Shaping a nanobody against the chi subunit of DNA polymerase III

How does a binder hold a surface that mixes aromatic rings, aliphatic side chains and acidic groups? Burying nonpolar surface pays, but polar groups stripped of water need new partners, and every side chain has to fit. That is the problem at this helix-and-loop site on the chi subunit of Nitrosomonas DNA polymerase III.

The target sequence: MTEIYFYSNAADKLRVACRLCEKALSQNARIIVYALNQTTLEKLDKLLWTFQQTSFLPHCFMHDDTALVKSTPIVLSGSVVLENGCTILLNLHEQCPPDFAQFKRVIEVAGQSYADKISARKRYRFYQQAGYVLHHHQLQQH

The starting nanobody: QVQLVETGGGLVQPGGSLRLSCTASGFIVKYNFMTWYRQAPGKQRELVAVIEGGKGRTNYTDSVRGRFTISRDNTKNMVYLQMNSLKPEDTAVYYCNVVGSDSWGQGTQVTVSS

Structure prediction before any mutation:
Amino acid sequence: MTEIYFYSNAADKLRVACRLCEKALSQNARIIVYALNQTTLEKLDKLLWTFQQTSFLPHCFMHDDTALVKSTPIVLSGSVVLENGCTILLNLHEQCPPDFAQFKRVIEVAGQSYADKISARKRYRFYQQAGYVLHHHQLQQH
Amino acid sequence: QVQLVETGGGLVQPGGSLRLSCTASGFIVKYNFMTWYRQAPGKQRELVAVIEGGKGRTNYTDSVRGRFTISRDNTKNMVYLQMNSLKPEDTAVYYCNVVGSDSWGQGTQVTVSS
Repeated sequence: MTEIYFYSNAADKLRVACRLCEKALSQNARIIVYALNQTTLEKLDKLLWTFQQTSFLPHCFMHDDTALVKSTPIVLSGSVVLENGCTILLNLHEQCPPDFAQFKRVIEVAGQSYADKISARKRYRFYQQAGYVLHHHQLQQH
Repeated sequence: QVQLVETGGGLVQPGGSLRLSCTASGFIVKYNFMTWYRQAPGKQRELVAVIEGGKGRTNYTDSVRGRFTISRDNTKNMVYLQMNSLKPEDTAVYYCNVVGSDSWGQGTQVTVSS
């Protein structure tokens, strides 16, 4: 059954997403990063490319060449589609991802703004009321 | 099985140039993120350059930016490192690799000395 990991108090949601992608890569896991807003994905693409000069976070978009998508551990997507070998879905959208139960792990990130806190609480309550296992991690501030 | 063979190393004077080649087998270079690493005596292996699968965007560690160029030939399944304005601190064994593999070639020695 899918397990939900909630990371709250993110000062910069996209930089938290980069660290979570790095963690997934270190565990030899493949991860899909979902956001309905393409601008969010484009910002994340740039950040993943320049995140740290001494480390490298290989990524592509779901709409890239199929062979590239299959060989890339971090896939940025405007839709939730189960790719072969992907076990982790990172949600950057304000609503619960469609079809999230196909994944072993769903990662939620909650920012510090009022709007982000409200939307994240709604997602948290949904998972809780639906009976999913929830793991809550409060991030330290910078 | 992933195999990587590095060639093109040698002895060169400061300010000189070398071009390293990496022959890859067991995977398709075009669809993978390819890297060059180097290891100087007594130091850990460090990332030098990366070329993105697909689009071919490149990035470099600060100490080589503007002097080294990573490139690839997708039809030959090869990766290159053009090294210009070489310095003594560039002396190392150079390795290419593909992201997701722990298989390493023998590397190729680059020595920059007067």

Every structure here is computed, and the effect of each change is inferred from those models rather than measured. Numbering runs sequentially along each chain, with no antibody scheme.

At the outset, the binder's Phe33, Val50 and Val99 gather around target Phe56, while its Glu52, Arg57 and Asn59 meet target Trp49. Arg57 also pairs with target Asp45, and Tyr31 lies against target Ala67. Each step changes the binder and is compared with the working design, the best so far.

Is the N59W variant worse at binding than the starting design? Prediction: no, it is better. In the second binding loop, CDR2, Asn59 touches target Trp49 and hydrogen-bonds to its backbone. Tryptophan does both and also spreads across the target loop from Gln53 to Phe56, probably burying more surface. The binder's Leu47 gains target Ser55, although its Val99 loses target Phe56. N59W enters the working design.

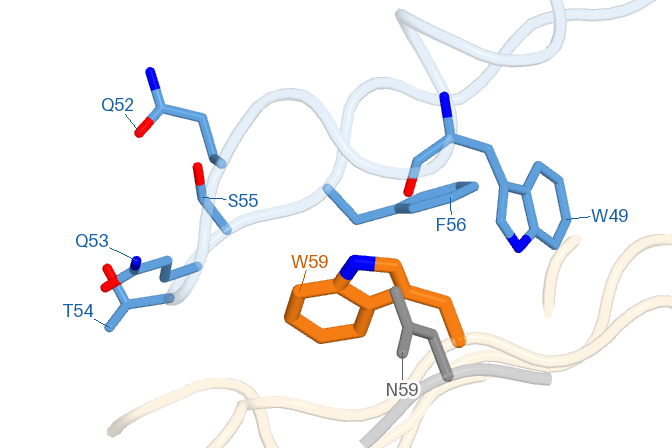
N59W beside target Trp49 and Gln52 to Phe56, with the old side chain gray, the new one orange and target residues blue. Dashes in these pictures mark polar contacts in a single prediction; the description keeps to bonds found in a majority of the models.

What is the verdict on F33L, E52Y and G53R together? Prediction: highly detrimental. Phe33, in CDR1, rests against target Phe56, Pro58, Leu68 and Thr72, and Gly53, in CDR2, grazes Leu68. The variant cannot be placed reliably on the target, so we have no new contacts to read and cannot blame any one change.

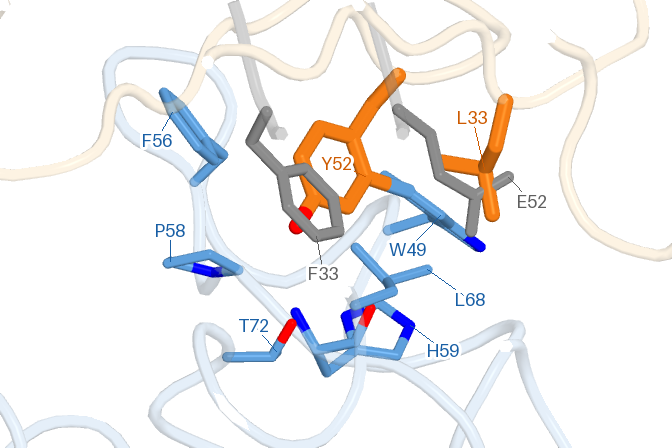
E52Y and F33L among target Trp49, Phe56, Pro58, His59, Leu68 and Thr72.

How would K55I change the interaction with the target? Prediction: it would weaken it. Lys55, in CDR2, only brushes target Phe61 and Asp64, and isoleucine makes no lasting contact. A flexible positive charge may suit the neighbourhood of an aspartate better than a short, branched hydrocarbon. Lysine stays.

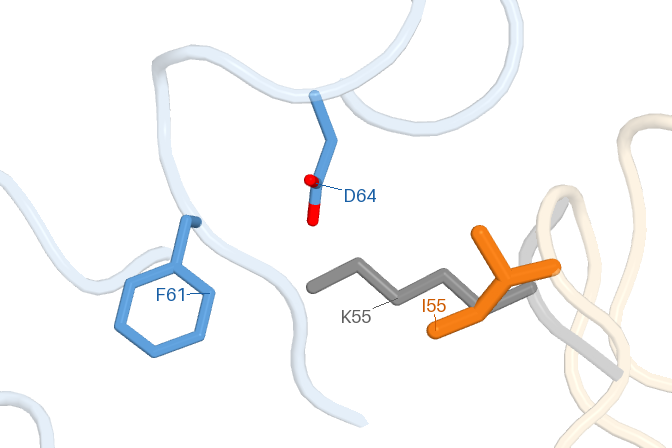
K55I near target Phe61 and Asp64.

Does G53I make this a weaker binder? Prediction: yes, weaker. Glycine's faint touch on target Leu68 disappears, and isoleucine finds no partner. The binder's Asn32 and Phe33 gain target Leu68 and Trp49 respectively, but its Tyr31 loses Ala67 and Ser71, and its Leu47 loses Ser55. The added bulk seems to unsettle the fit, and glycine stays.

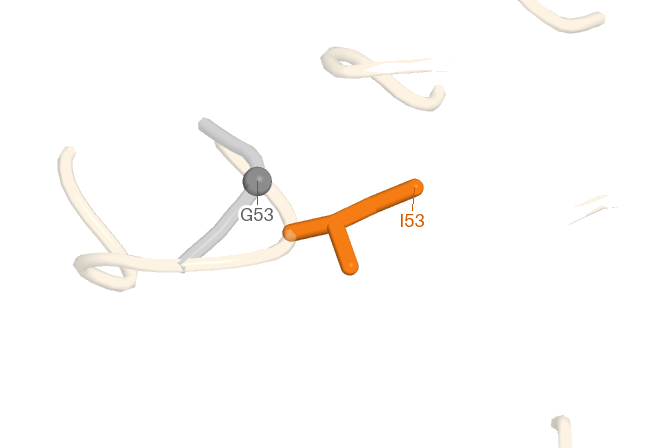
G53I, with the old binder laid onto the new pose and no target residue close enough to draw.

Does Y31A improve or worsen binding? Prediction: neither; it looks about neutral. Removing this CDR1 ring removes its packing against target Ala67, but the hydrogen bond to target Ser71 survives because it comes from the binder's backbone. The tyrosine ring apparently adds little. With no clear gain, the working design stands.

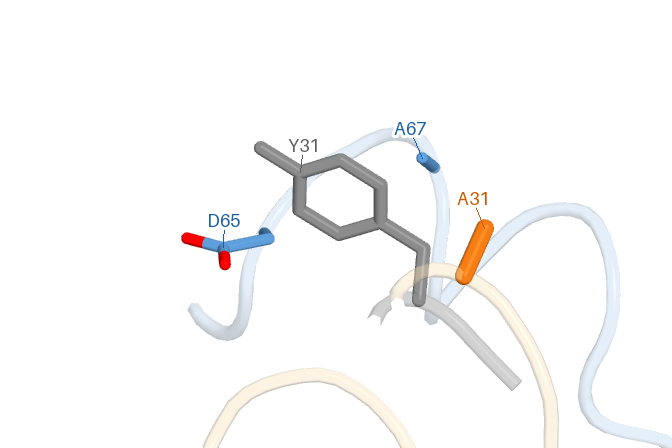
Y31A near target Asp65 and Ala67.

Is the Y31W variant worse at binding than the working design? Prediction: no, it is better. Tryptophan keeps the Ala67 contact and the backbone bond to Ser71, and extends to target Asp65 and Leu68. The larger ring plausibly covers surface that tyrosine cannot reach, so a dispensable side chain can still mark a position worth improving. We keep Y31W.

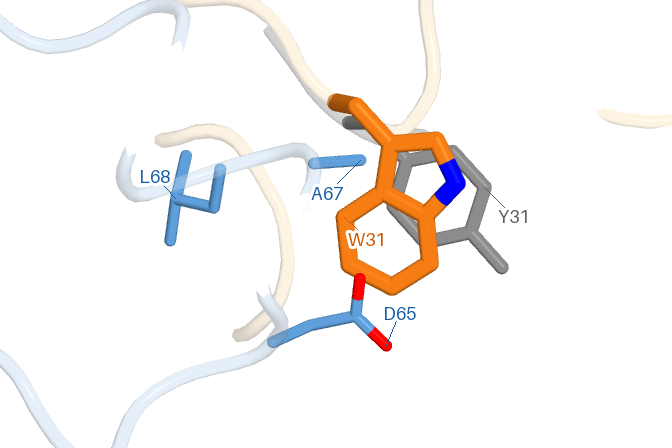
Y31W beside target Asp65, Ala67 and Leu68.

And the verdict on N32Q, next door in CDR1? Prediction: detrimental. Glutamine carries the same amide on a longer arm, and both residues merely skim target Ser71. The contacts do not explain the loss, and the change is set aside.

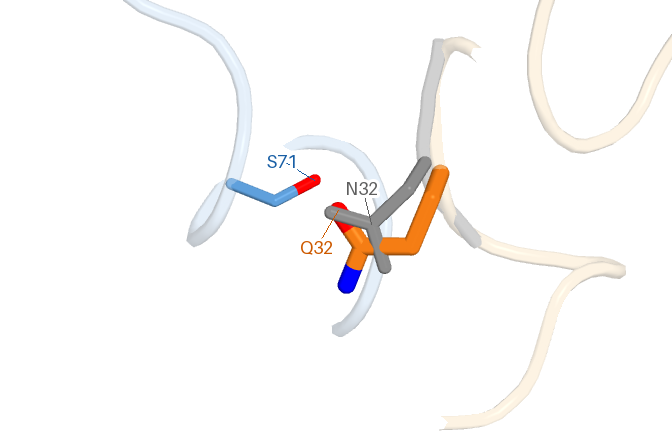
N32Q near target Ser71.

How would I28T, F33W and V99Y together change the interaction? Prediction: they would strengthen it. Position 28 has no stable contact before or after. Trp33 retains phenylalanine's target partners Phe56, Pro58 and Thr72, adds Trp49, His59 and Leu68, and hydrogen-bonds to Thr72, which a phenyl ring cannot do. In CDR3, Tyr99 reaches target Pro73 as well as valine's partner Pro58; aromatic faces often sit well on proline rings. The binder's Lys55 also gains a salt bridge to target Asp64, while its Trp31 loses Leu68. We cannot divide the credit, and all three changes go forward.

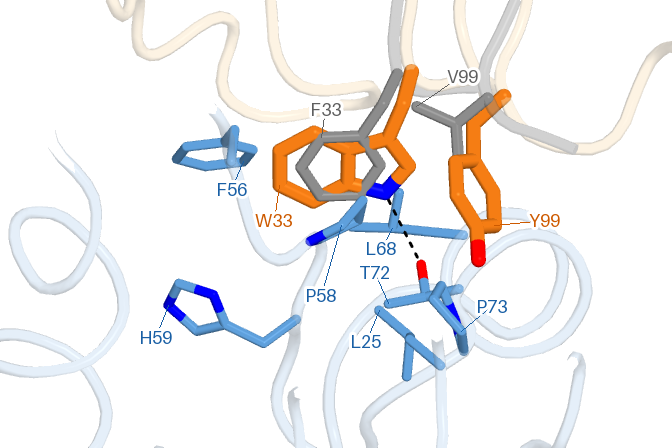
F33W and V99Y among target Leu25, Phe56, Pro58, His59, Leu68, Thr72 and Pro73.

Does N32Q, made on this new background, give a weaker binder? Prediction: no, a stronger one. Both amides again only skim target Ser71, so the contacts offer no reason. Perhaps the new neighbour Trp33 alters how the loop sits; a change's outcome can depend on its surroundings. This time N32Q is kept.

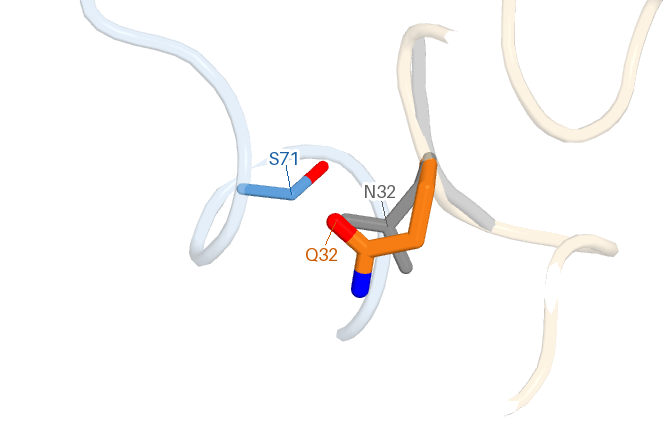
N32Q beside target Ser71.

Do E52R, G53V and Y99R together improve or worsen binding? Prediction: they worsen it greatly. Where Glu52 lightly touches target Trp49, His59 and Leu68, arginine lies against Trp49 and pairs with Asp64. Val53, like glycine, grazes Leu68, while Arg99 keeps Pro58 but loses Pro73. The whole binder shifts, gaining contacts with target Trp49, Thr54 and Phe56 as its Trp31 loses Asp65, Ala67 and Ser71. A new salt bridge does not guarantee a better interface, and we drop the set.

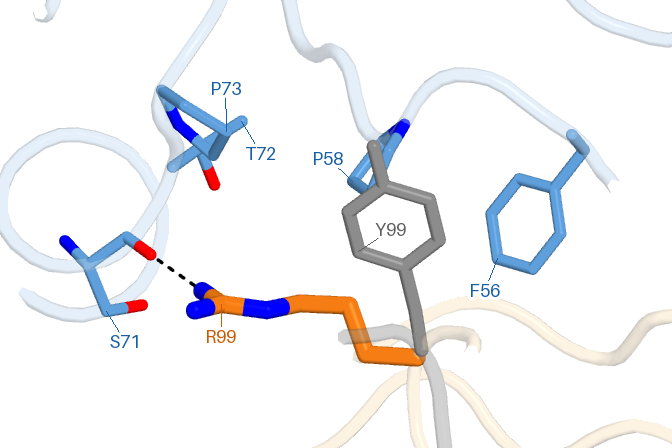
Y99R near target Phe56, Pro58, Ser71, Thr72 and Pro73, with the old binder laid onto the new pose.

Is the W33T variant worse at binding than the working design? Prediction: yes, far worse. Tryptophan's broad packing and its bond to target Thr72 give way to glancing contact with Phe56 and Leu68. The binder's Trp31 loses Ala67 and Ser71, and its Leu47 loses Ser55. Its Gln32 now bonds to Ser71 and its Glu52 settles on Trp49, but threonine seems much too small to fill the space.

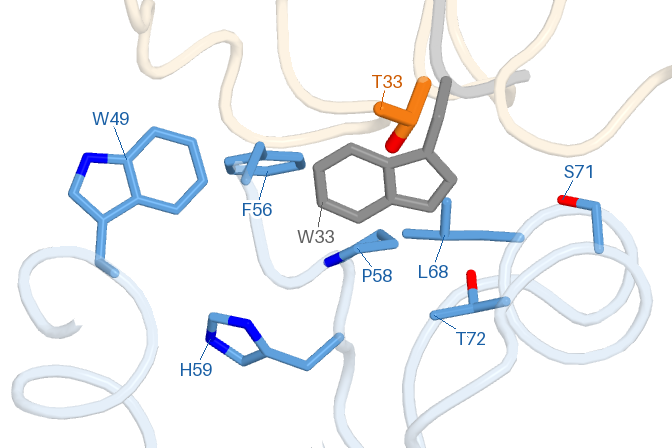
W33T among target Trp49, Phe56, Pro58, His59, Leu68, Ser71 and Thr72.

What is the verdict on W33M? Prediction: highly detrimental. Methionine reaches target Trp49 and Phe56 but gives up Pro58, His59, Leu68 and Thr72. The binder's Trp31 and Leu47 suffer the same losses as with threonine, and its Glu52 again moves onto Trp49. Hydrophobicity alone appears insufficient: the broad, rigid ring probably also steadies the surrounding contacts. Trp33 stays.

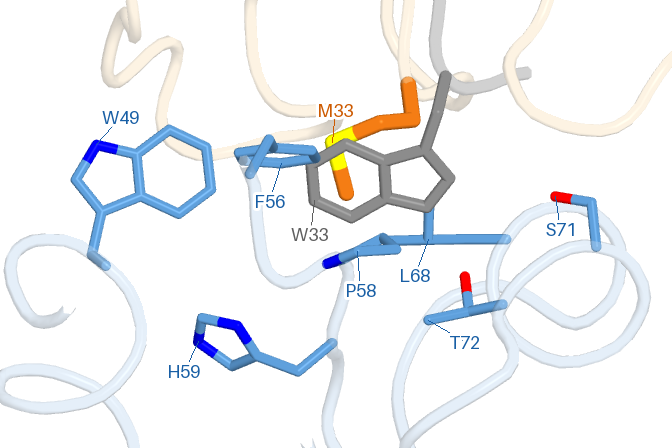
W33M among target Trp49, Phe56, Pro58, His59, Leu68, Ser71 and Thr72.

How would G53L change the interaction? Prediction: it would weaken it greatly. Leucine loses glycine's light touch on target Leu68 and gains nothing. The binder's Trp33 slips from target His59 and Thr72, and its Leu47 from Ser55. As with isoleucine, the disturbance spreads beyond the changed residue, and we discard it.

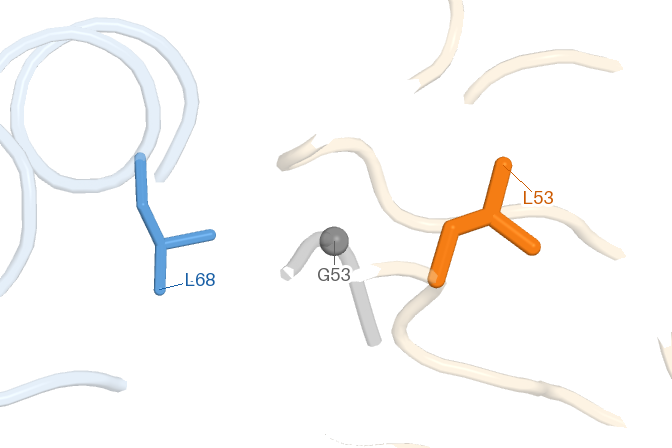
G53L near target Leu68.

Does Y99E make this a weaker binder? Prediction: yes, much weaker. Glutamate still touches target Pro58 but no longer Pro73, and the binder's Asp62 loses its packing on target Gln53. A carboxylate is costly to take out of water, and prolines offer it no compensating partner, which may explain the loss. Tyr99 stays.

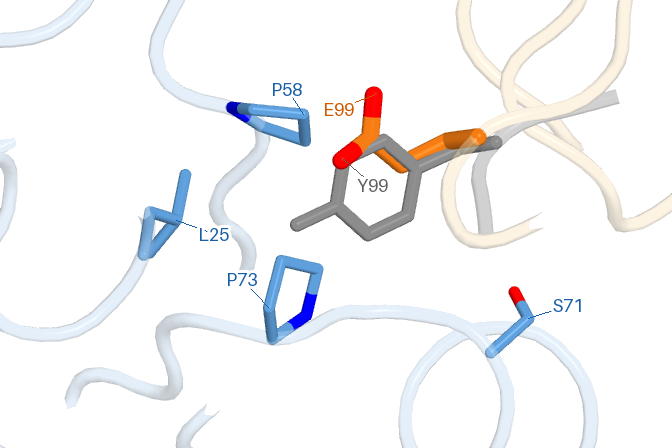
Y99E near target Leu25, Pro58, Ser71 and Pro73.

Does E52D improve or worsen binding? Prediction: it worsens it greatly. The shorter acid rests on target Trp49 but gives up glutamate's light contacts with His59 and Leu68, and the binder's Leu47 loses target Phe56. The charge is unchanged, so reach or geometry probably matters, though these modest differences hardly explain so large a loss.

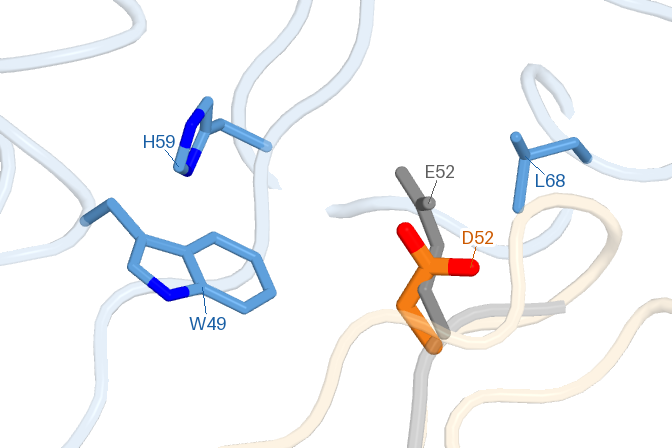
E52D near target Trp49, His59 and Leu68.

Is the E52Q variant worse at binding than the working design? Prediction: yes, worse. Glutamine keeps the length but removes the charge, settling against target Leu68 and leaving Trp49 and His59. Taken with aspartate, this suggests that both length and charge count, although glutamate shows no salt bridge here. Glu52 stays.

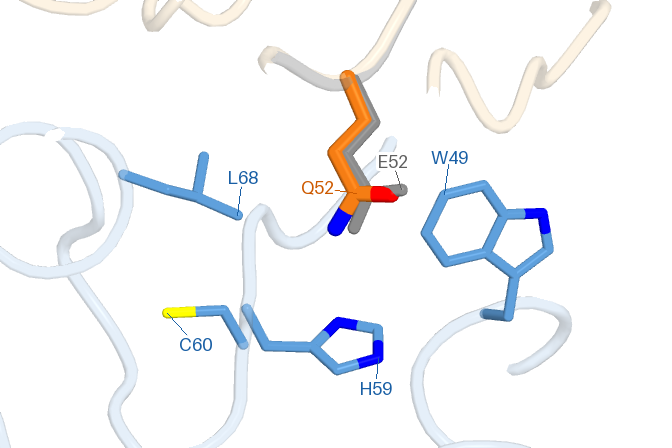
E52Q near target Trp49, His59, Cys60 and Leu68.

What is the verdict on G53F? Prediction: highly detrimental. The ring finds no lasting contact, even with glycine's neighbour on the target, Leu68, although the binder's Arg57 gains a hydrogen bond to the backbone of target His59. The loop may need glycine's backbone freedom or simply its small size. We keep glycine.

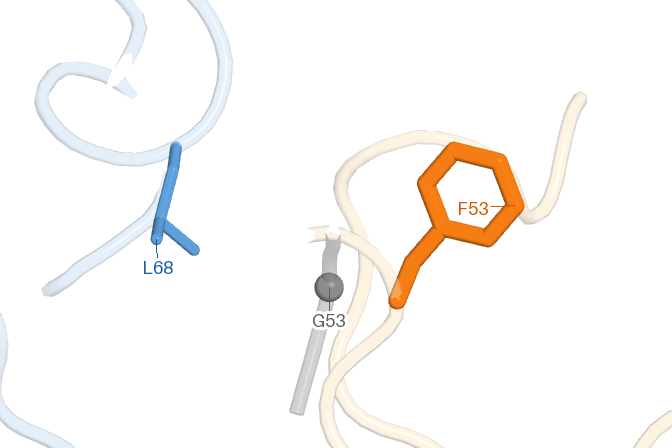
G53F near target Leu68.

How would G53L, R57D and Y99W together change the interaction? Prediction: they would weaken it greatly. Leu53 again makes no stable contact. Asp57 still touches target Trp49 but loses arginine's salt bridge to Asp45, bringing like charges together. Trp99 keeps Pro58 and trades Pro73 for Phe56, which the binder's Leu47 loses. G53L is already very costly alone, so we cannot judge the other two changes, and none is kept.

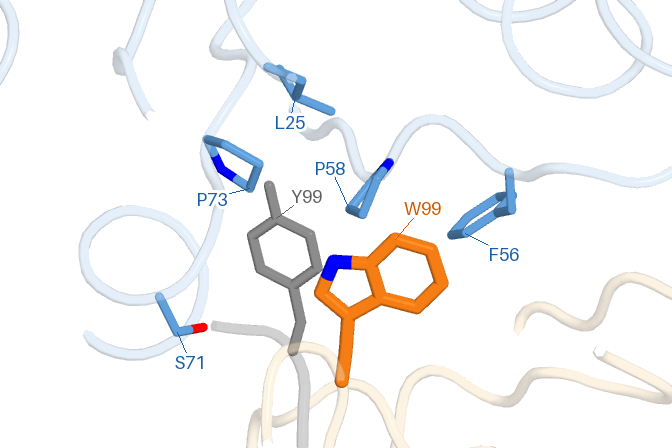
Y99W near target Leu25, Phe56, Pro58, Ser71 and Pro73.

The best design overall carries I28T, Y31W, N32Q, F33W, N59W and V99Y. It is predicted to bind far better than the start, with a confidently modelled interface.

Its sequence: QVQLVETGGGLVQPGGSLRLSCTASGFTVKWQWMTWYRQAPGKQRELVAVIEGGKGRTWYTDSVRGRFTISRDNTKNMVYLQMNSLKPEDTAVYYCNVYGSDSWGQGTQVTVSS

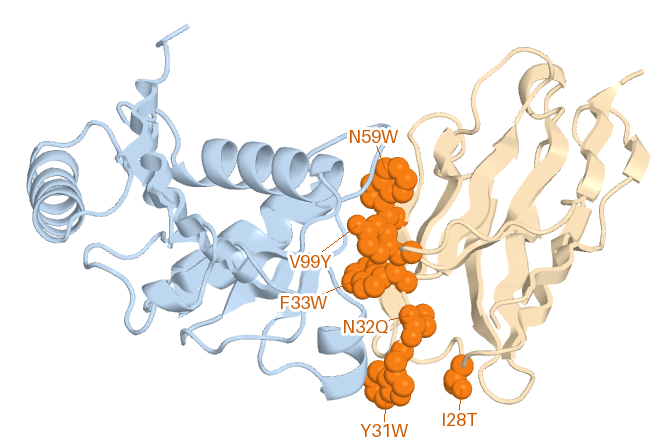
The final complex, with the target pale blue, the binder pale orange and side chains that differ from the start as orange spheres.

So what does this target want? The predictions favor broad aromatic side chains on the binder. Trp33 sits centrally, spanning target Trp49, Phe56, Pro58, His59 and Leu68 and bonding to Thr72. Trp59 covers Trp49 and the loop from Gln53 to Phe56, Trp31 covers Asp65, Ala67 and Leu68 while its backbone holds Ser71, and Tyr99 lies across Pro58 and Pro73.

Around these, the favored design pairs its Lys55 with target Asp64 and its Arg57 with target Asp45, though the arginine is never tested alone. Its Leu47 and Val50 add packing on target Phe56, and its Thr61 and Asp62 bond to the backbone of target Gln53. Glutamate is preferred at binder position 52, and glutamine at 32 only alongside the later changes.

The predictions argue against bulk in place of the binder's Gly53, a small or flexible residue at 33, an acid at 99, isoleucine at 55, and shortening or neutralizing Glu52. They favor size where it meets target surface, and glycine where a side chain finds nothing to hold.